The target is a bacterial ubiquitin-like domain-containing protein.

Target sequence: MSAIDVTKTDKEKQTYEVEVFAPRNPSDRRSFSWSKHLTVGQAAAEAAANFGIQGGQPTLAKDGKPLDRSKQLVAAGVRDGDVLEIVDAAGGV

Starting binder sequence: SLTLDIDNDDDIIILASFIADILKDAGKTDIKARIDDAITNGASSQAYANIVVDALKKYPPEVFKSDDRLEEYKRKAEEYGIKAEFIALLDAVI

Structure prediction before any mutation:
């Protein structure tokens, strides 16, 4: 083992701790620990299930801007400690 | 040929996503499709580096530099901490 590996980057964190809220109750924030390689769509589906939101194709929004469901969290601009909003375009089940 | 000094896995993934977005703005979806496939297969960071290199070889420089949103991508690159890498890439395609 060489004595290296930590000097070149401070971006090796593999999981992000994020808070998510649904639009109905912004003060109800729930914490999630997600791999940075998880897609936004997968993360949104997990959060939707946690909030009991059914149907549709949920996504997450950061600063009011919906994120691309097909991107990994790291590529969509999600960072450790972010607060995201779950958004779901489907009106019903 | 093109060589980028990017030794952080997160940075190369972010850069590949930016390139795919720029190409999508120009009506080219093949790079996004390759990224989606790499995600599905759990590909290494080298796969994303190869995708970036292939994209820069395939498309002429004006595809990347004529986009009215180029300044927006530069701001996003700074926000993501990869501004120097993104600028170096743009300079390399000139």
């Amino acid at each position: 083992m060489s004595a290296i590996d930590v000097t070149k980057t401070d971006k090796e964190k593999q999981t992000y701790e994020v808070e998510v809220f649904a639009p109905r109750n912004p003060s109800d924030r729930r914490s999630f620990s997600w791999s940075k390689h998880l897609t936004v769509g997968q993360a949104a589906a997990e959060a939707a299930a946690n909030f009991g939101i059914q149907g549709g194709q949920p996504t997450l929004a950061k600063d009011g801007k919906p994120l691309d469901r097909s991107k990994q969290l790291v590529a969509a601009g999600v960072r450790d400690g972010d607060v995201l909003e779950i958004v779901d375009a489907a009106g019903g089940v | 040929s093109l060589t980028l000094d990017i030794d952080n896995d997160d940075d190369i993934i972010i850069l590949a996503s930016f390139i795919a977005d720029i190409l999508k703005d120009a009506g080219k979806t093949d790079i996004k499709a390759r990224i989606d496939d790499a995600i599905t297969n759990g590909a290494s960071s080298q796969a994303y580096a190869n995708i970036v290199v292939d994209a820069l070889k395939k498309y002429p420089p004006e595809v990347f530099k004529s986009d009215d949103r180029l300044e927006e991508y530069k701001r996003k690159a700074e926000e993501y901490g990869i501004k120097a890498e993104f600028i170096a890439l743009l300079d390399a395609v000139i």

All structures were predicted, and every outcome came from comparing computed interfaces rather than from measurement.

## Design 1: A26I/I82V

With A26I/I82V, the modelled interface deteriorated relative to the starting binder, which served as the parent. Neither A26 in binder helix 1 nor I82 in the loop after helix 5 had held a steady target contact, yet the variant could not be placed reliably. The contacts offered no explanation.

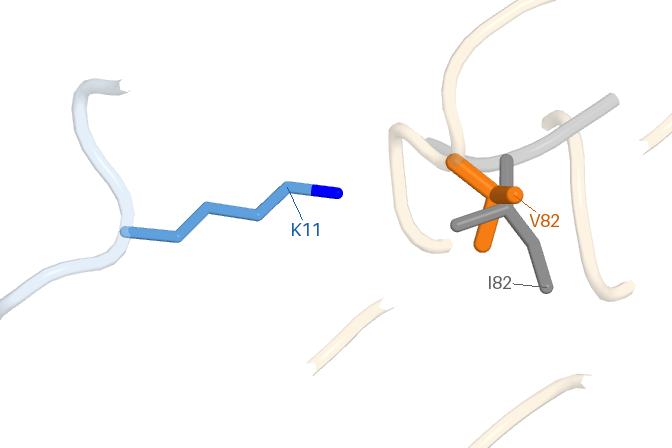
I82V near target K11, with the variant laid onto the parent's pose (old side chain gray, new one orange, target residues blue). In every panel, a dashed line is a polar contact in that particular model; the discussion ignores those that don't recur across predictions.

## Design 2: D7P/S17I/Y48Q

D7P/S17I/Y48Q made the modelled interface deteriorate. In binder helix 1, D7 had no stable partner and S17 grazed target K71 and A75, while Y48 in helix 3 brushed target Q72. The variant's pose was uncertain. Proline can disturb a helix and isoleucine is bulkier than serine, but no single cause was isolated.

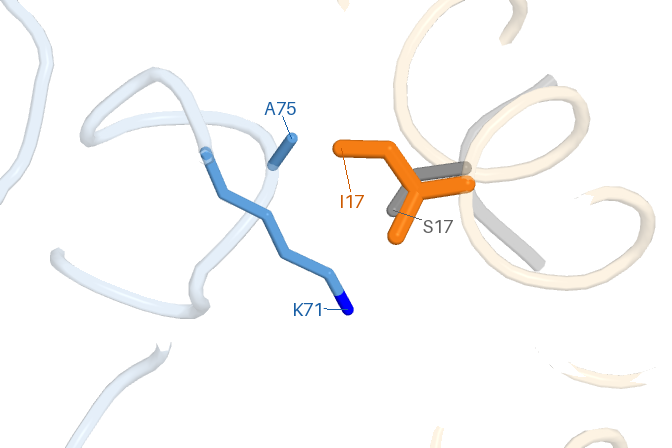
S17I beside target K71 and A75, overlaid on the parent's pose.

## Design 3: I13A/S17N

The modelled interface deteriorated under I13A/S17N, both in binder helix 1. I13 had lightly touched target H37, Q72, V74 and A75, and S17 lay by target K71 and A75. No dependable pose emerged. Alanine may have removed useful hydrophobic bulk, although the asparagine could also have been responsible.

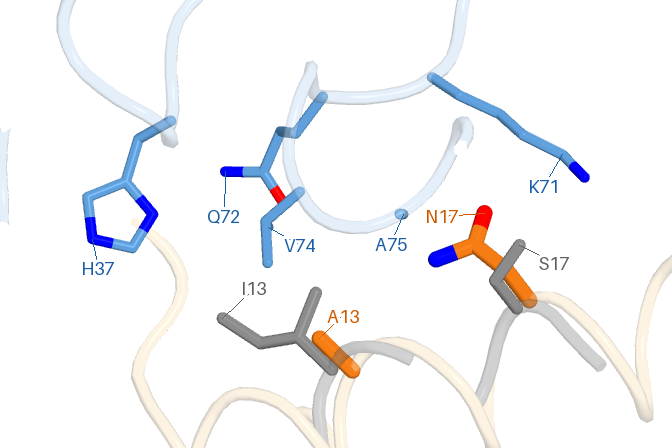
I13A/S17N on the parent's pose, with target H37, K71, Q72, V74 and A75.

## Design 4: I13V/D36E

I13V/D36E led to a poorer modelled interface. The light contacts of binder I13 around target V74, and of D36 in helix 2 with target S70, gave way to an uncertain placement. Each substitution kept its chemical class and changed length by one carbon, suggesting that size mattered at one or both sites.

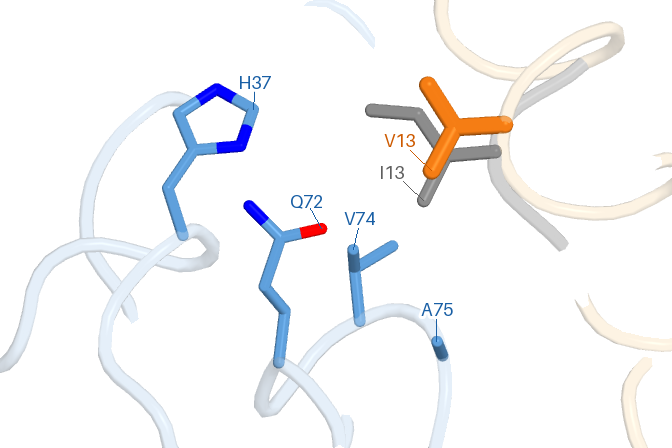
I13V on the parent's pose, among target H37, Q72, V74 and A75.

## Design 5: N8W/I14V/Y80Q

After N8W/I14V/Y80Q, the modelled interface deteriorated. Binder N8 had only skimmed target T9, but I14 in helix 1 had packed against target V74, and Y80 in helix 5 against target G77. The variant had no convincing pose. Glycine leaves its backbone open to a flat ring, so losing the tyrosine plausibly hurt, as might shortening I14.

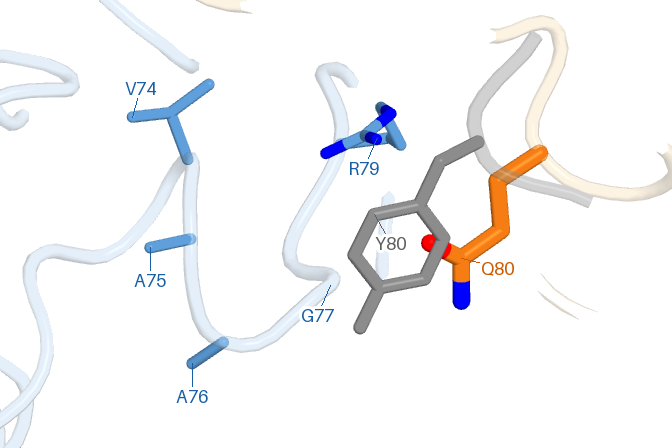
Y80Q superimposed on the parent's pose, near target V74, A76, G77 and R79.

## Design 6: N8R/Y80R/I82L

N8R/Y80R/I82L worsened the modelled interface. Of these binder residues, only Y80 had packed firmly, against target G77, and the new contacts could not be established. The arginines added positive charge facing a site that included target K11 and R79, making repulsion one possible explanation.

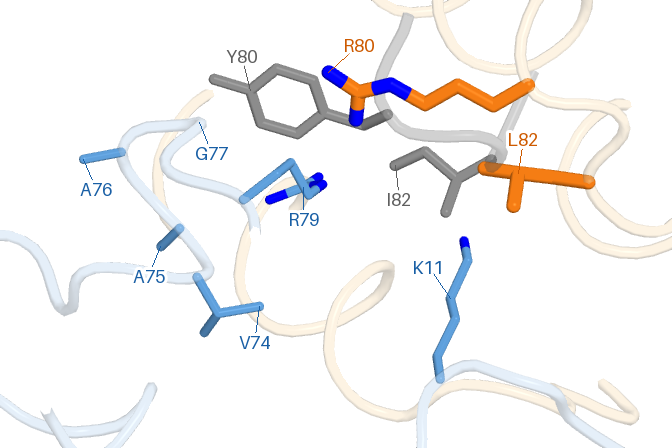
Y80R/I82L laid onto the parent's pose, near target K11, A76, G77 and R79.

## Design 7: I14Y/G81W

I14Y/G81W left the modelled interface essentially unchanged, and the parent was kept. The binder adopted a different pose, in which Y14 rested on target A76 and G77, whereas I14 had rested on V74. Binder loop position 81 lacked a steady contact as either glycine or tryptophan. One packing arrangement seemed to have been traded for a comparable one.

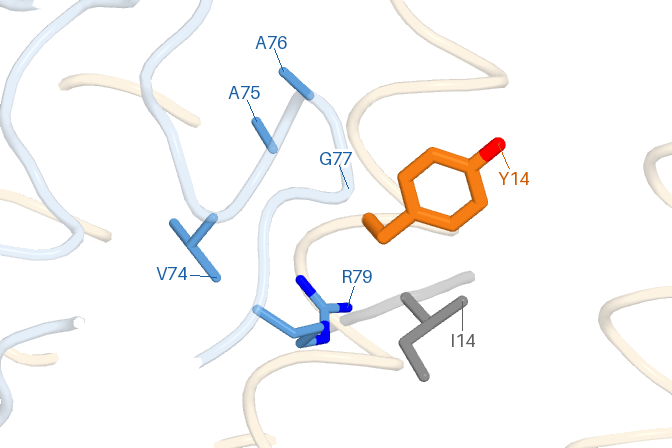
I14Y with target V74, A76 and G77, the parent laid onto the new pose.

## Design 8: N8Y/Y80R/I82V

The modelled interface deteriorated with N8Y/Y80R/I82V. Binder N8 had brushed target T9, Y80 had covered target G77, and I82 had no steady partner; afterwards the pose was unresolved. As in designs 5 and 6, losing the ring at 80 was a reasonable suspect, but all three also altered binder N8.

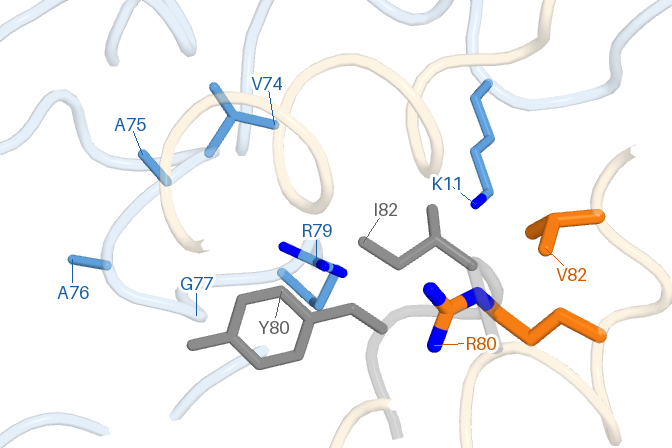
Y80R/I82V on the parent's pose, beside target K11, G77 and R79.

## Design 9: K32D/Y48F

K32D/Y48F caused the modelled interface to deteriorate. K32 in binder helix 2 had hydrogen-bonded to target S70, and Y48 had just reached target Q72. No reliable pose remained. Aspartate lacks lysine's reach and donor group, and phenylalanine lacks tyrosine's hydroxyl, so either may have suited this polar target loop less well.

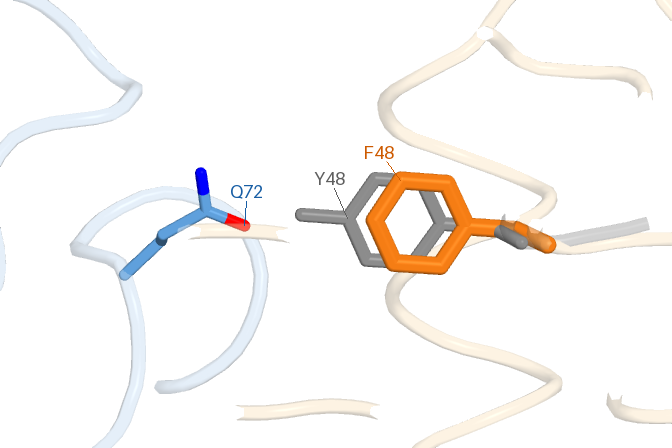
Y48F next to target Q72, overlaid on the parent's pose.

## Design 10: I14Y/D36E

With I14Y/D36E, the modelled interface deteriorated. Binder I14 had packed against target V74 and D36 had grazed target S70, but the variant's placement was doubtful. Y14 had been tolerated in design 7, which cast suspicion on D36E, although G81W in that design prevented a clean comparison.

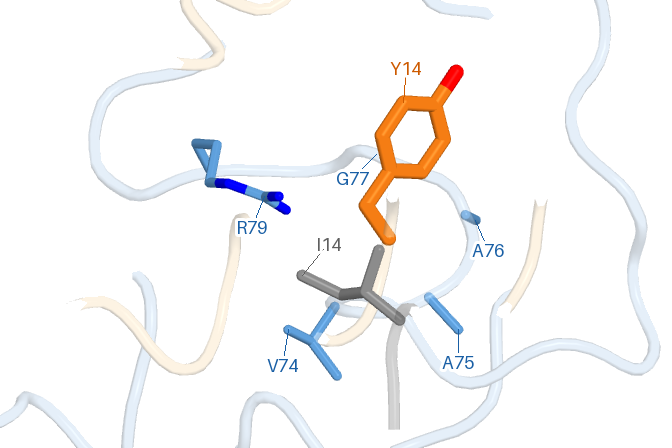
I14Y with target V74, A75, A76, G77 and R79.

## Design 11: D7Y/Y48K/I82L

A deterioration of the modelled interface followed D7Y/Y48K/I82L. Binder D7 and I82 had no lasting contacts, and Y48 only a faint one with target Q72. The variant found no trustworthy pose. Removing an acid and adding a lysine made the binder less negative, perhaps a disadvantage against this lysine-rich site.

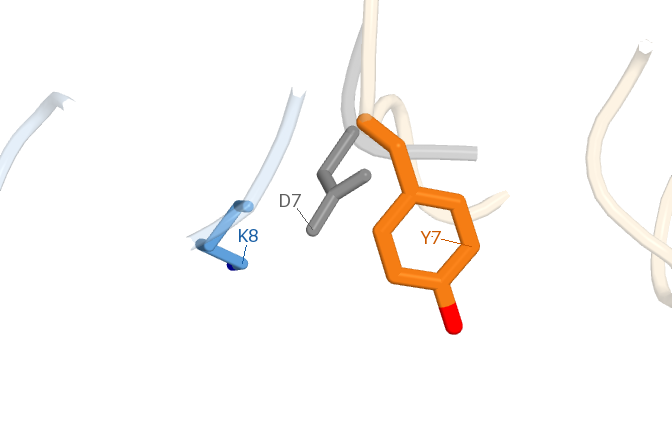
D7Y near target K8, laid onto the parent's pose.

## Design 12: N8D/D9E/S17D

With N8D/D9E/S17D in binder helix 1, the modelled interface improved, and this design became the parent. Where S17 had merely grazed target K71 and A75, D17 packed against both and formed a salt bridge with K71. Binder E9 came within light touch of target K36 and H37, while D8 lost the faint contact with target T9. The pose shifted, bringing binder Y80 against target R79. The added acids plausibly complemented the basic surface, though their separate contributions were unknown.

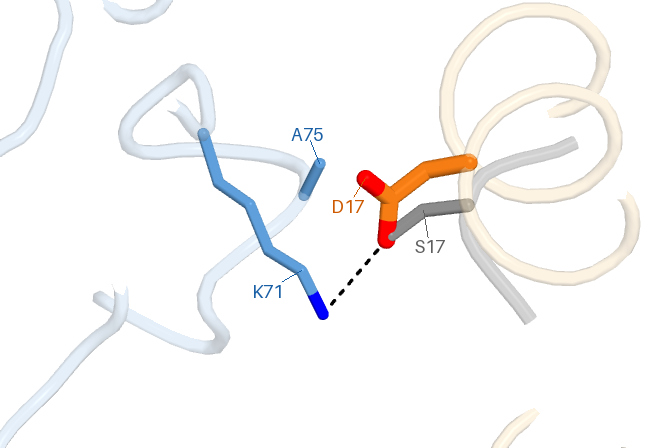
S17D with target K71 and A75.

## Design 13: I14V/D17E

I14V/D17E made the modelled interface deteriorate sharply. Binder I14 had packed against target V74, and D17 had engaged target K71 and A75; the variant could not be positioned with confidence. Glutamate kept the charge and valine the hydrophobic character, so the trouble probably lay in side-chain length or shape at one or both positions.

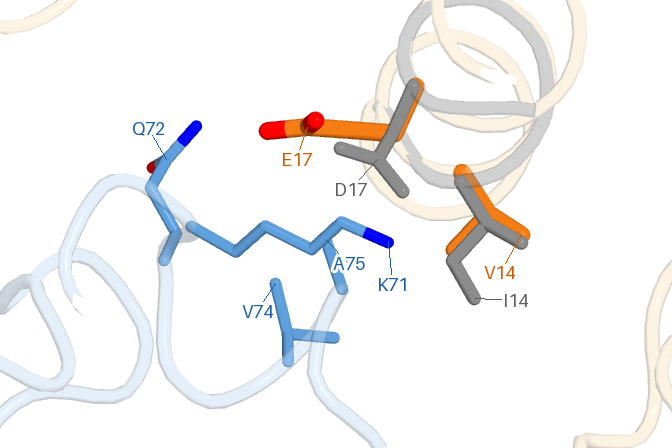
I14V/D17E on the parent's pose, with target K71, Q72, V74 and A75.

## Design 14: N50D/I82V

The modelled interface improved under N50D/I82V, and both substitutions were carried forward. Position 50 in binder helix 3 had no steady contact before or after, and V82 gave up the slight touch that I82 made with target K11 in the parent. As the pose shifted, binder Y80 stopped packing against target R79. These contacts did not explain the gain, though extra negative charge may have helped.

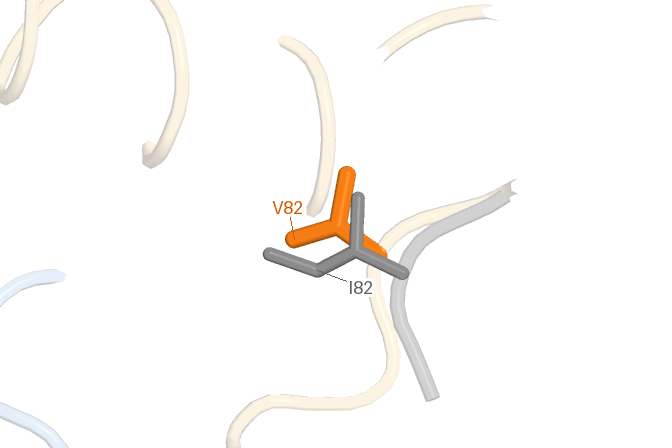
I82V, with the parent laid onto the new pose and no target residue close enough to draw.

## Design 15: D10N/D17F/K83R

After D10N/D17F/K83R, the modelled interface deteriorated severely. D10 in binder helix 1 had packed against target K36 and V74 and formed a salt bridge with K36, while D17 had paired with target K71. Binder K83, in a loop, had no steady partner. The new pose was uncertain, plausibly because two acids facing target lysines vanished together, one replaced by a bulky ring.

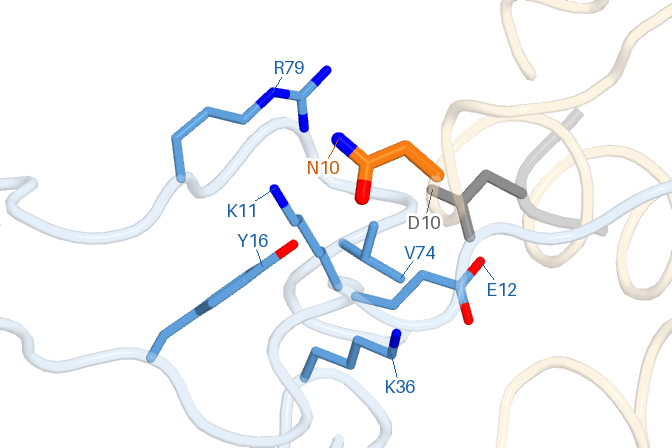
D10N amid target K11, E12, Y16, K36, V74 and R79.

## Design 16: L15I/T40A

L15I/T40A improved the modelled interface greatly, giving a new parent. Neither position 15 in binder helix 1 nor position 40 in helix 2 held a steady target contact before or after. The pose shifted, however: binder G81 gained a backbone hydrogen bond to target K11, while binder D17 lost its salt bridge with target K71. The effect was presumably indirect, perhaps through how the binder's helices settled together, and neither substitution was tested alone.

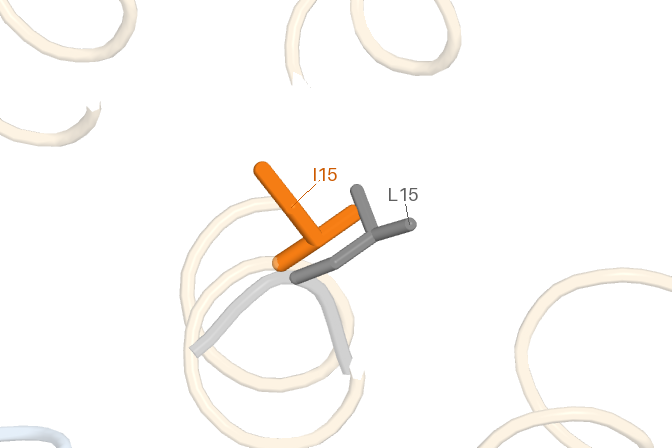
L15I, with no target residue near enough to be shown.

## Design 17: I14M/K32Q

The modelled interface deteriorated steeply with I14M/K32Q. Binder M14 only skimmed target V74, A75, G77 and R79 where I14 had packed against V74, and Q32 lost the hydrogen bond to target S70. In the shifted pose, binder D11 lost a salt bridge with target K11, and Y80 its packing against target A76.

In return, binder I13 packed against target V74, D17 regained its bridge to target K71, and D21 moved away from the like charge of target D68. These gains did not compensate. Flexible methionine and neutral glutamine may have anchored the binder less precisely.

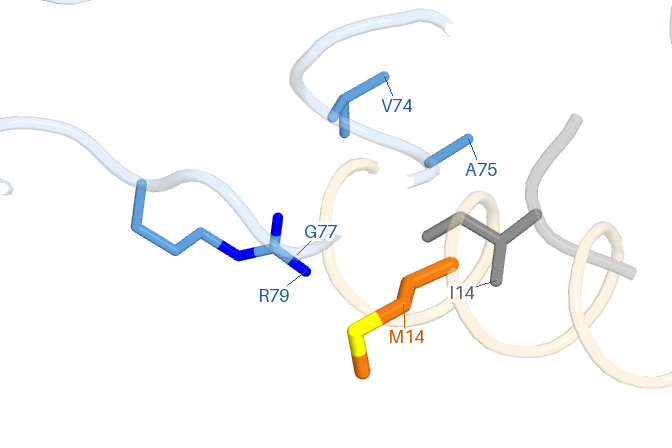
I14M with target V74, A75, G77 and R79.

## The resulting binder

Design 16 was the best overall, with a confidently modelled interface far better than the starting one. It carried N8D/D9E/L15I/S17D/T40A/N50D/I82V.

Final binder sequence: SLTLDIDDEDDIIIIADFIADILKDAGKTDIKARIDDAIANGASSQAYADIVVDALKKYPPEVFKSDDRLEEYKRKAEEYGVKAEFIALLDAVI

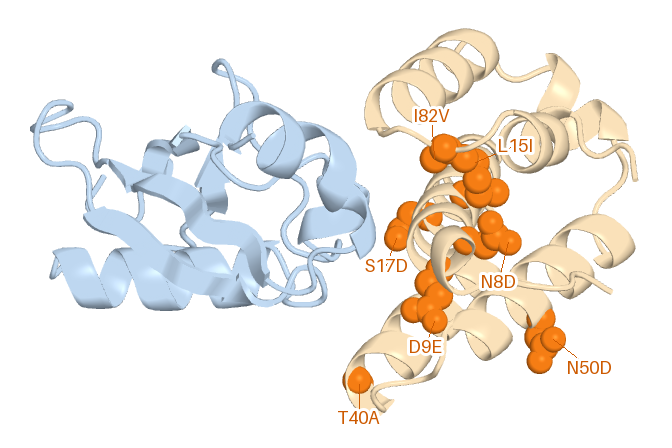
The final complex, with the target pale blue, the binder pale orange and side chains that differ from the start as orange spheres.

The predictions favored an acidic binder helix 1 facing the target's lysines: D10 paired with K36, D11 with K11, and D21 with K71, despite lying near target D68. Aspartate was the favored residue at binder position 17, packing against target K71 and A75 even without a salt bridge. Among these acids, branched, hydrophobic I14 sat on target V74.

Along the target's polar loop, the favored binder offered a long hydrogen-bond donor, K32, to S70, and both hydrophobic I39 and hydrogen-bonding Y48 to Q72. Aromatic binder Y80 covered target A76 and G77 and made hydrogen bonds involving backbone with A76 and R79, while the backbone of binder G81 bonded to target K11.

The predictions disfavored designs that removed helix 1 acids, added positive charge, shortened I13 or I14, or replaced K32, Y48 or Y80, although each of these changes came with others. They also favored some modest substitutions outside the steady contacts, which appeared to help by adjusting how the whole binder sat on the target.